# Interface substitutions in a minibinder against a nucleoside diphosphate kinase regulator

The starting design is a helical, 66-residue minibinder that rests mainly by its fourth helix on a nucleoside diphosphate kinase regulator from Alphaproteobacteria. All structures and effects described here are predictions, and none comes from a binding measurement.

Target sequence, possibly one domain of the protein: MSEKGRVRKMKEYSKKPRKPSIVIGKTDQERLNNLALVAAERFPEISDGLLLELERARVVADVSVPRNVVRMGSTVEYETDTGDARRVTLVFPRDADISEGKISILTPIGTALLGLAAGQAMNWAARDGRQHKLTVLTVS

Starting binder sequence: MFKDLKEMQRFLRENPEEFIRLYEENPEIRELLLELAKKAGYSEEEAEEIRTGFYVLAWLEYDRSR

In silico complex, binder last:
Amino acid sequence: MSEKGRVRKMKEYSKKPRKPSIVIGKTDQERLNNLALVAAERFPEISDGLLLELERARVVADVSVPRNVVRMGSTVEYETDTGDARRVTLVFPRDADISEGKISILTPIGTALLGLAAGQAMNWAARDGRQHKLTVLTVS
Amino acid sequence: MFKDLKEMQRFLRENPEEFIRLYEENPEIRELLLELAKKAGYSEEEAEEIRTGFYVLAWLEYDRSR
Repeated sequence: MSEKGRVRKMKEYSKKPRKPSIVIGKTDQERLNNLALVAAERFPEISDGLLLELERARVVADVSVPRNVVRMGSTVEYETDTGDARRVTLVFPRDADISEGKISILTPIGTALLGLAAGQAMNWAARDGRQHKLTVLTVS
Repeated sequence: MFKDLKEMQRFLRENPEEFIRLYEENPEIRELLLELAKKAGYSEEEAEEIRTGFYVLAWLEYDRSR
């Protein structure tokens, strides 16, 4: 196995499916962009992850964001390939409240959920280095 | 000591600088946070994300208060 050919051309790294570009409302784009800038000094990796998603996003008027697409404030039912099923509300960090299922956008799962539609899935990386699959069931 | 995640999160919001110090200096606080999250029904990996989330929140609260 050629180290150059395998590492740089394998689906696993450079060719694996990426999260599709998301649709985001203008208000959320502005607030999330500012949040990423505030987080950049102490949490550059988290900030960069969010900024990457925002750079790829198609920004539309708030009313034009489809109802079945996760936006800030959406309540989302999702399941993972590890068998976990959760119902969470996606919020800005200061509104986070784990006891009420309100998860911050600045978590890996929170960032992964933003912009997905009901029925869509994407991969997210667990701490053990393994890719996990997250599938959105409902958005409200 | 903290009895559950709700108590710990309230302490964090009211005392972000002290929470940061406790978190950074005390492995037992970092372990307690994981155990409380698992006790609340979260998986190991979810618990680790919750723990990281508390630390991130504490810094954001501290920076806002300055």

The acidic beginning of binder helix 4 meets target Arg86, Trp124 and Arg127, while its later turns cover target Arg42, Phe43 and Pro93. Binder helix 1 lies along the target loop that runs from Pro93 to Ser99, and binder Leu5, Tyr42 and Ile50 gather around Ile98 of that loop. Each mutant is made from and compared with the current lead, initially the starting design.

## Around target Arg86 and the Pro93–Ser99 loop

The first mutant is Glu46Asp + Glu61Leu. Binder Glu46 forms a salt bridge with target Arg86, whereas Glu61 only grazes target Arg94. The calculation disfavors the pair and yields no reliable binding pose. The shorter aspartate may reach the arginine less easily, but its effect cannot be separated from that of the leucine.

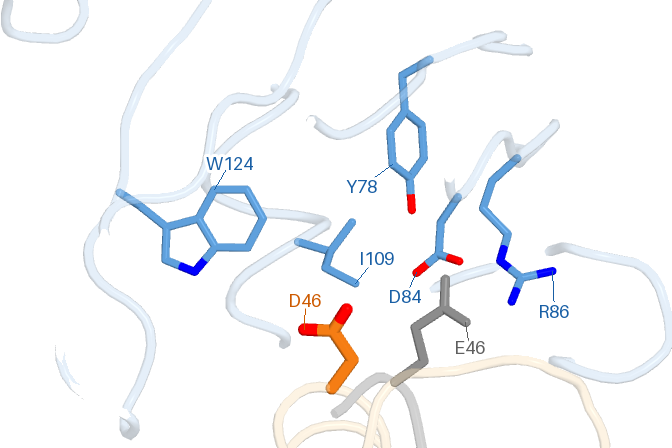
Glu46Asp near target Arg86, Ile109 and Trp124, with the old side chain in gray, the new one in orange and target residues in blue. In every panel, a dashed line is a polar contact in that particular model; the discussion ignores those that don't recur across predictions.

In Arg13Lys + Val56Phe, the original arginine hydrogen-bonds to the backbone of target Arg94 and Ala96, and the valine rests against target Phe43 and Leu106. This mutant is disfavored, and its placement on the target is uncertain. Lysine cannot reproduce arginine's spread of hydrogen-bond donors, and phenylalanine may crowd the valine's site, so either could be responsible.

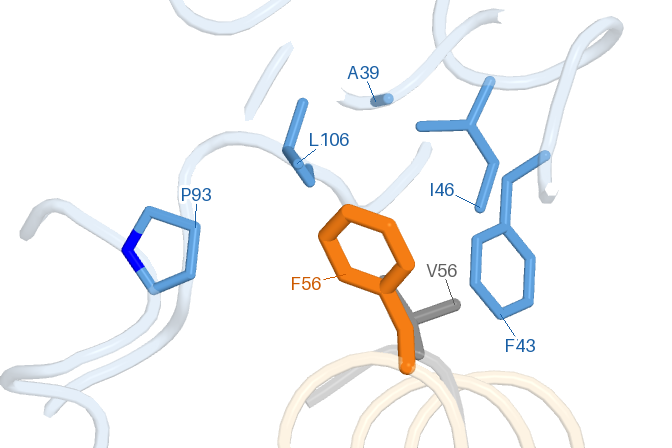
Val56Phe among target Phe43, Ile46 and Leu106.

Glu46Arg + Tyr62Leu reverses the charge paired with target Arg86 and replaces a tyrosine that has no consistent target contact. The calculation disfavors it, without settling on a trustworthy complex. Repulsion between the two arginines is plausible, although losing Tyr62 could also affect the binder's own fold.

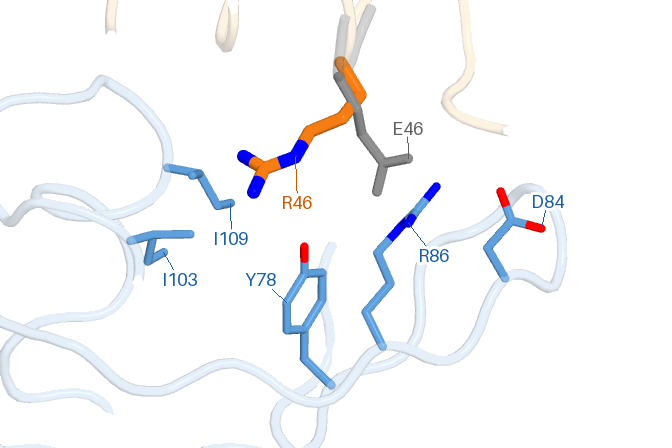
Glu46Arg beside target Tyr78, Asp84 and Arg86.

Tyr42Phe removes the hydroxyl from a binder loop residue that lies against target Ile98 and hydrogen-bonds to its backbone. The calculation is essentially indifferent, and the starting design remains the lead. Phenylalanine loses the hydrogen bond but contacts both Ile98 and Arg86 of the target, suggesting that the bond is dispensable or that ring packing compensates for it.

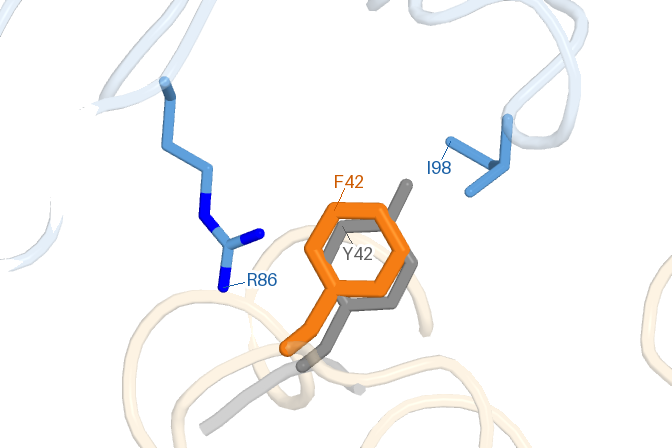
Tyr42Phe with target Arg86 and Ile98.

## The middle of binder helix 4

Ser43Asp + Thr52Tyr alters a loop serine that skims target Arg86 and a threonine with no persistent target partner. The pair is strongly favored by the calculation and becomes the current lead. Asp43 remains peripheral, while Tyr52 reaches target Phe43 and Arg127. Binder Leu5, Gln9 and Tyr42 gain contacts with target Ser99, Asp97 and Arg86, respectively, and binder Glu49 leaves target Ile109. A ring spanning an aromatic side chain and an arginine could explain the gain, but this mutant does not isolate it.

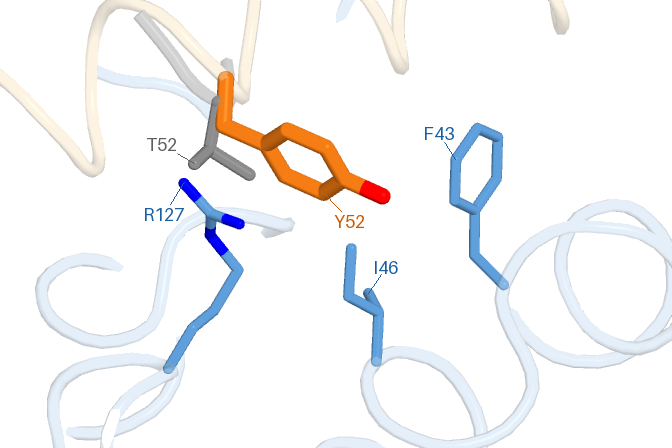
Thr52Tyr near target Phe43, Ile46 and Arg127.

Phe54Trp enlarges an aromatic residue that sits against target Ile98. The calculation favors it, and it joins Asp43 and Tyr52 in the current lead. Trp54 keeps the same partner, and binder Ala40 now also meets that isoleucine. The larger ring probably helps enclose this hydrophobic side chain more snugly.

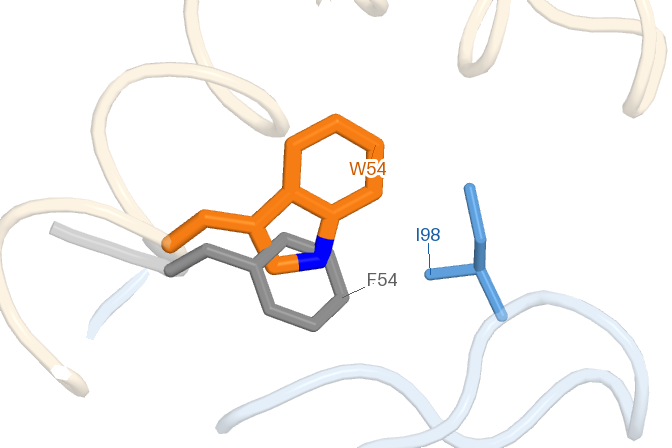
Phe54Trp beside target Ile98.

Glu49Lys + Leu57Ala changes two residues of helix 4. In the current lead, Glu49 contacts target Pro108, Trp124 and Ala126 and holds target Arg127 by a salt bridge and a backbone hydrogen bond; Leu57 lies on target Pro93. The combination is strongly disfavored. Lys49 retains only target Pro108, while Ala57 still reaches target Pro93. Binder Glu45 and Glu48 take up contacts with target Arg127, and Glu45 abandons target Arg130 and His132. Charge reversal may disrupt this network, though the alanine could contribute.

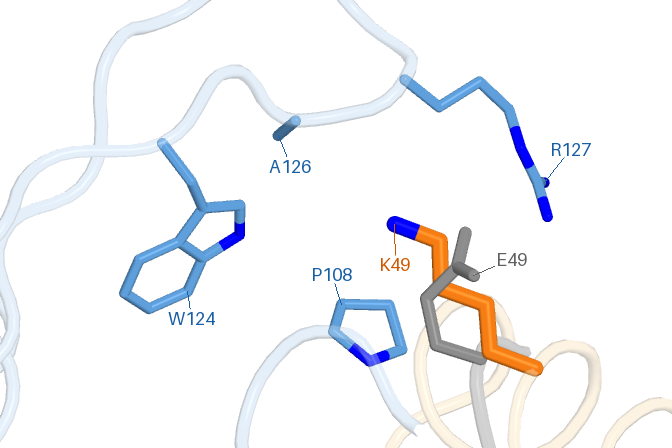
Glu49Lys with target Pro108, Trp124, Ala126 and Arg127.

Tyr52Ala + Arg64Lys removes a ring that now contacts target Phe43, Ile46 and Arg127, and exchanges the basic residue lying against target Arg94. The calculation disfavors this mutant by a wide margin. Ala52 has no lasting target contact, and binder Val56 loses target Ile46, whereas Lys64 preserves both the packing and the like-charge proximity of the arginine. Lost ring packing is a reasonable inference, although the two effects are not separated.

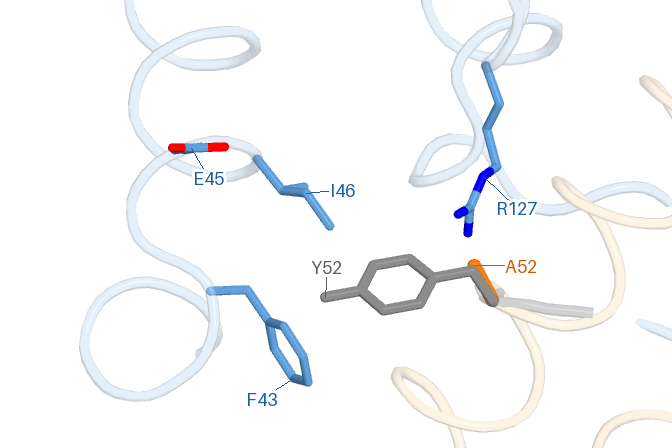
Tyr52Ala near target Phe43, Ile46 and Arg127.

Gly53Leu adds a side chain where helix 4 just brushes target Thr107. It is strongly disfavored by the calculation. The leucine contacts target Leu106 and Thr107, but binder Glu46 and Glu49 both lose target Trp124, and binder Tyr42 loses target Arg86. Glycine probably allows a close approach of the helix, so added bulk gains local contact at the expense of packing farther along.

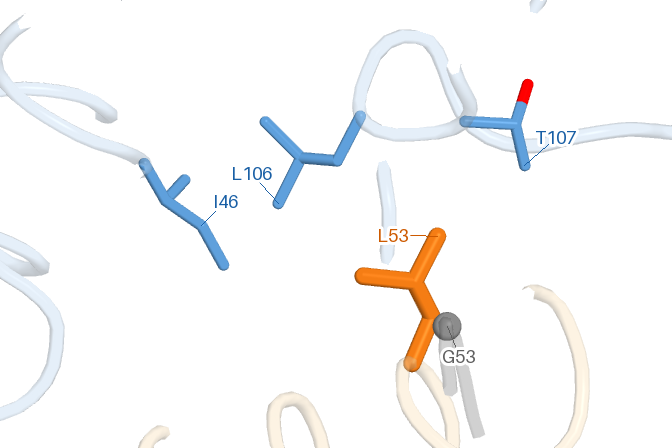
Gly53Leu with target Ile46, Leu106 and Thr107.

## Binder helix 3 and the flanks of the interface

Ala37Leu enlarges a helix 3 residue in marginal contact with target Ile98. The calculation disfavors the substitution. Leu37 now presses against the isoleucine, but binder Ala40 no longer does, which suggests that the leucine displaces existing packing in an already occupied space.

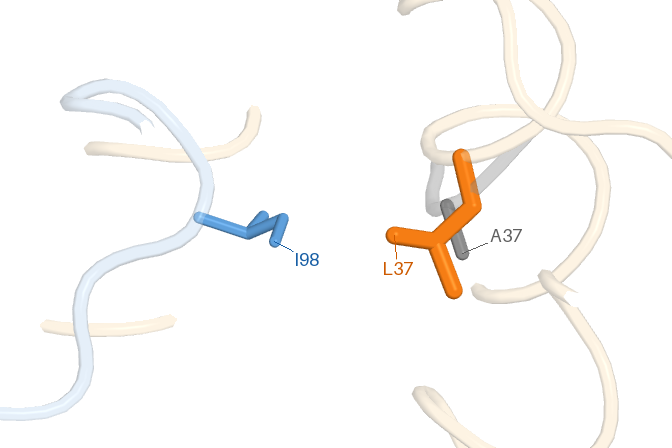
Ala37Leu next to target Ile98.

In Glu48Gly + Trp59Phe, the glutamate only grazes target Arg127, while the tryptophan covers target Arg42 and Phe43. The pair is disfavored. Both new residues keep those partners, and binder Val56 loses target Ile46, so contacts at the substituted sites explain little. Glycine's low helix propensity and the smaller ring are both possible causes.

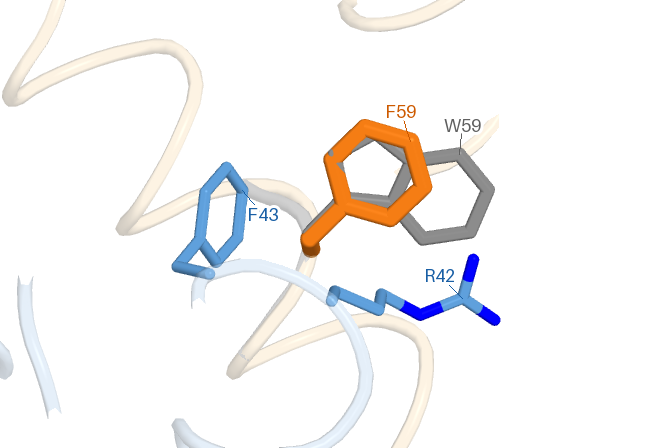
Trp59Phe with target Arg42 and Phe43.

Ala40Arg + Asp43Ala replaces an alanine resting on target Ile98 and an aspartate at the fringe of target Arg86. The calculation shows no clear preference, and the lead is retained. Arg40 keeps target Ile98 and adds packing and a backbone hydrogen bond with target Ser99. Ala43 stays peripheral, and binder Glu49 loses target Trp124. These gains and losses may cancel.

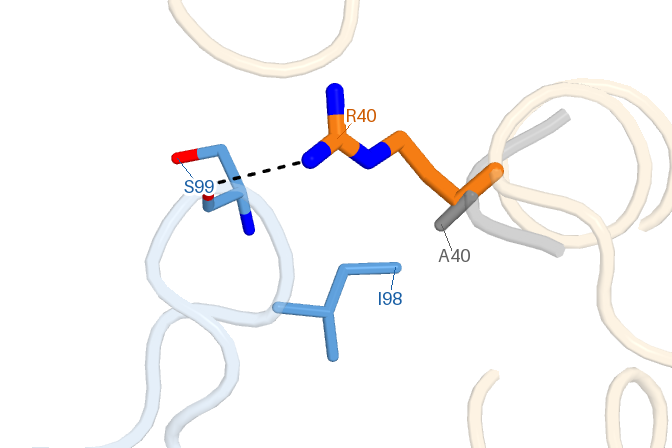
Ala40Arg beside target Ile98 and Ser99.

## Along helix 4, from target Trp124 to Pro93

Glu46Thr + Glu61Asp shortens two glutamates. In the current lead, Glu46 pairs with target Arg86 and lies against target Ile109 and Trp124, while Glu61 contacts target Arg94. This mutant is strongly disfavored by the calculation. The salt bridge disappears, and Thr46 and Asp61 make only glancing contact with target Trp124 and Arg94, respectively. Insufficient reach at either site could account for the result.

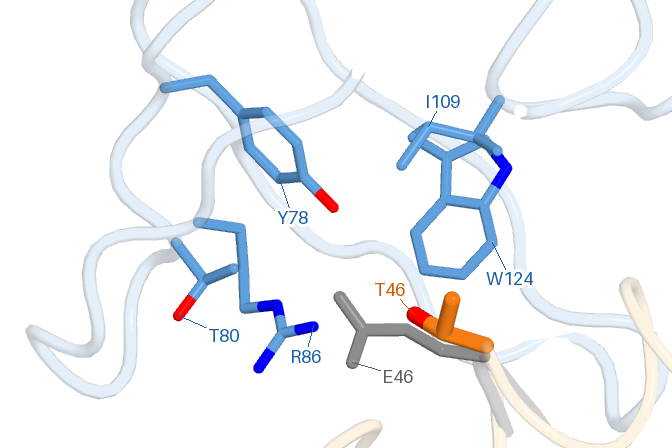
Glu46Thr among target Arg86, Ile109 and Trp124.

Leu60Ala trims a side chain that covers target Pro93. The calculation disfavors it heavily. Ala60 makes no sustained contact, and binder Ala40 loses target Ile98, although binder Val56 picks up target Leu106. The leucine appears to provide hydrophobic coverage of the proline that a methyl group cannot.

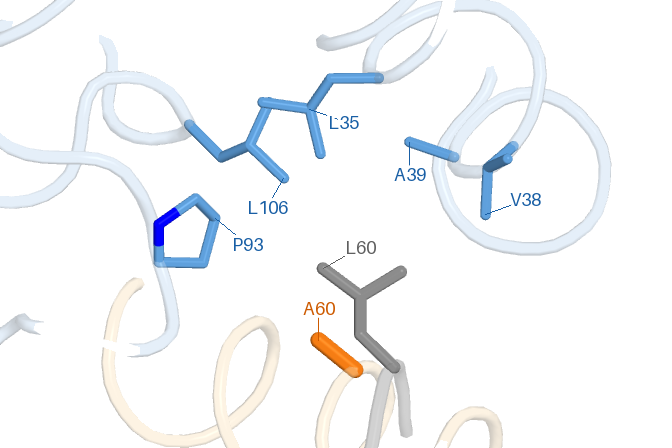
Leu60Ala near target Val38, Ala39, Pro93 and Leu106.

Tyr52Trp enlarges the ring that lies against target Phe43, Ile46 and Arg127. Relative to the current lead, it is disfavored. Tryptophan keeps target Phe43 and Arg127 but misses Ile46, and binder Glu48 comes close to the like-charged target Asp128. Ring shape therefore seems to matter here in addition to aromatic character.

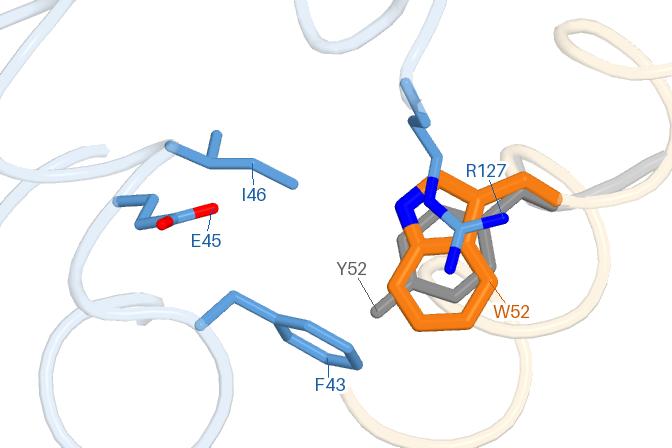
Tyr52Trp with target Phe43, Ile46 and Arg127.

Leu57Glu puts a charge in place of another leucine on target Pro93. It is neither favored nor disfavored by the calculation and is not carried forward. Glu57 only skims target Pro93, Arg94 and Ala96. Binder Lys6 gains salt bridges with target Asp97 and Glu100, while binder Gln9 loses its hydrogen bond to the target Ile98 backbone. Either Leu57 contributes little, or the new ion pairs offset its loss.

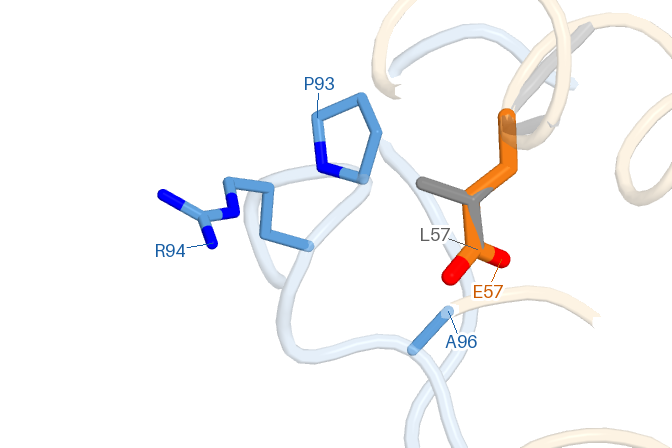
Leu57Glu beside target Pro93, Arg94 and Ala96.

## The surfaces at target Arg86, Ile98 and Phe43

Tyr42Arg + Glu61Lys replaces residues that contact target Arg86 and Arg94, respectively. The calculation strongly disfavors the pair and finds no dependable arrangement of the complex. Each substitution would put a positive charge near a target arginine, making repulsion a plausible explanation at either site.

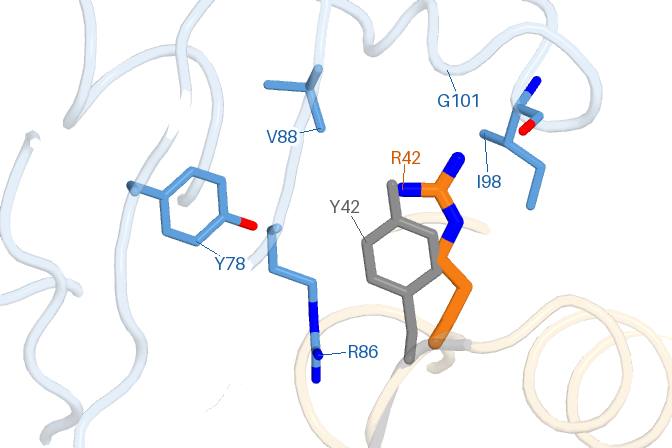
Tyr42Arg, overlaid on the earlier design's pose, with target Arg86, Val88 and Ile98.

Trp54Phe + Val56Gln restores the original ring at target Ile98 and puts a polar residue in place of the valine touching target Phe43 and Ile46. It is disfavored by a large margin. Phe54 scarcely reaches target Ile98, and Gln56 keeps only target Phe43. Binder Gln9 also trades its hydrogen bonds with target Asp97 and Ile98 for one with Ala96. The reversion probably forfeits the earlier gain from tryptophan, and an amide may suit the hydrophobic patch poorly, though its share is unknown.

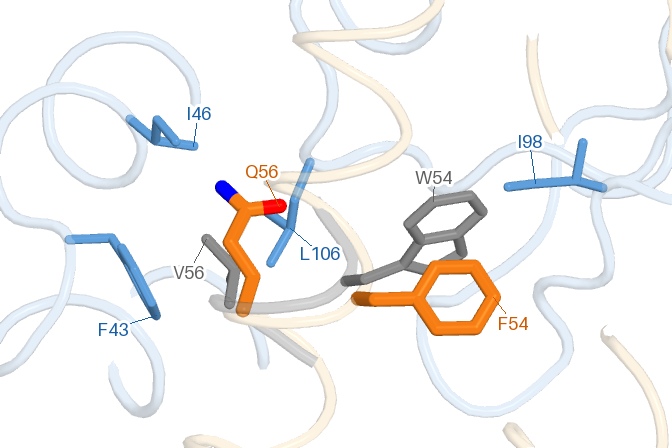
Trp54Phe + Val56Gln with target Phe43, Ile46, Ile98 and Leu106.

Tyr52Gln exchanges the ring contacting target Phe43, Ile46 and Arg127 for a flexible polar side chain. The calculation disfavors it. Gln52 retains only a slight contact with target Arg127. Nearby, binder Glu46 and Glu49 gain hydrogen bonds to target Tyr78 and the Ile109 backbone but lose packing on target Trp124 and Ala126, and binder Glu45 loses its salt bridge with target Arg130. The new polar contacts apparently do not make up for the missing ring.

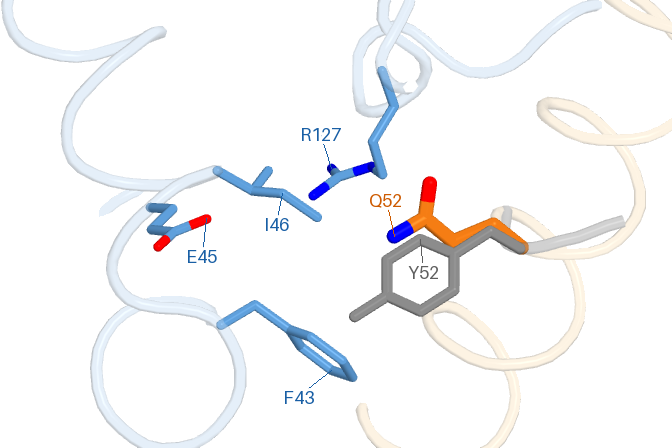
Tyr52Gln near target Phe43, Ile46 and Arg127.

## The whole interface

The best design overall is Ser43Asp + Thr52Tyr + Phe54Trp. The calculation strongly favors it over the starting design, and its interface is predicted with confidence.

Final binder sequence: MFKDLKEMQRFLRENPEEFIRLYEENPEIRELLLELAKKAGYDEEEAEEIRYGWYVLAWLEYDRSR

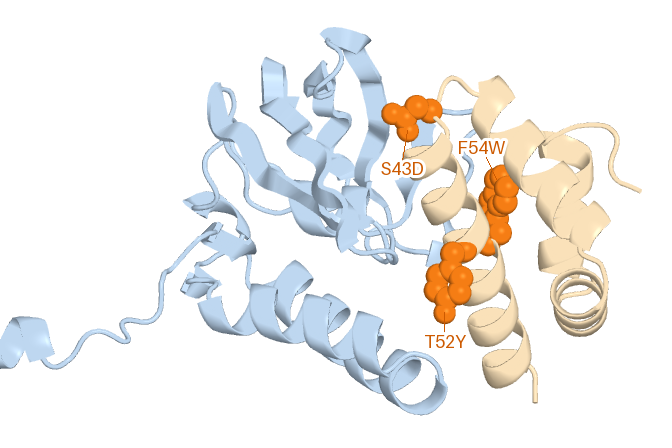
The final complex, with the target in pale blue, the binder in pale orange and the Ser43Asp, Thr52Tyr and Phe54Trp side chains as orange spheres.

The predictions favor a closely seated helix whose side chains fit the target's hydrophobic patches. Single substitutions give the clearest evidence. Binder position 52 prefers tyrosine to tryptophan or glutamine against target Phe43, Ile46 and Arg127. Position 54 prefers tryptophan to phenylalanine at target Ile98, position 60 prefers leucine to alanine at target Pro93, and position 53 prefers glycine to leucine opposite target Thr107.

Paired substitutions support, less directly, keeping binder Val56 and Trp59 around target Phe43, and binder Arg13 against the backbone of target Arg94 and Ala96. They also point to long acidic side chains at binder positions 46, 49 and 61, facing target Arg86, Arg127 and Arg94, respectively. There is some latitude elsewhere in the binder, since Tyr42Phe, Leu57Glu and Ala40Arg + Asp43Ala change the prediction little.

The favored designs avoid extra bulk at binder positions 37 and 53, truncation at 52 and 60, and positive or shortened side chains in place of those glutamates. An added contact appears to help only when the surrounding packing largely survives it.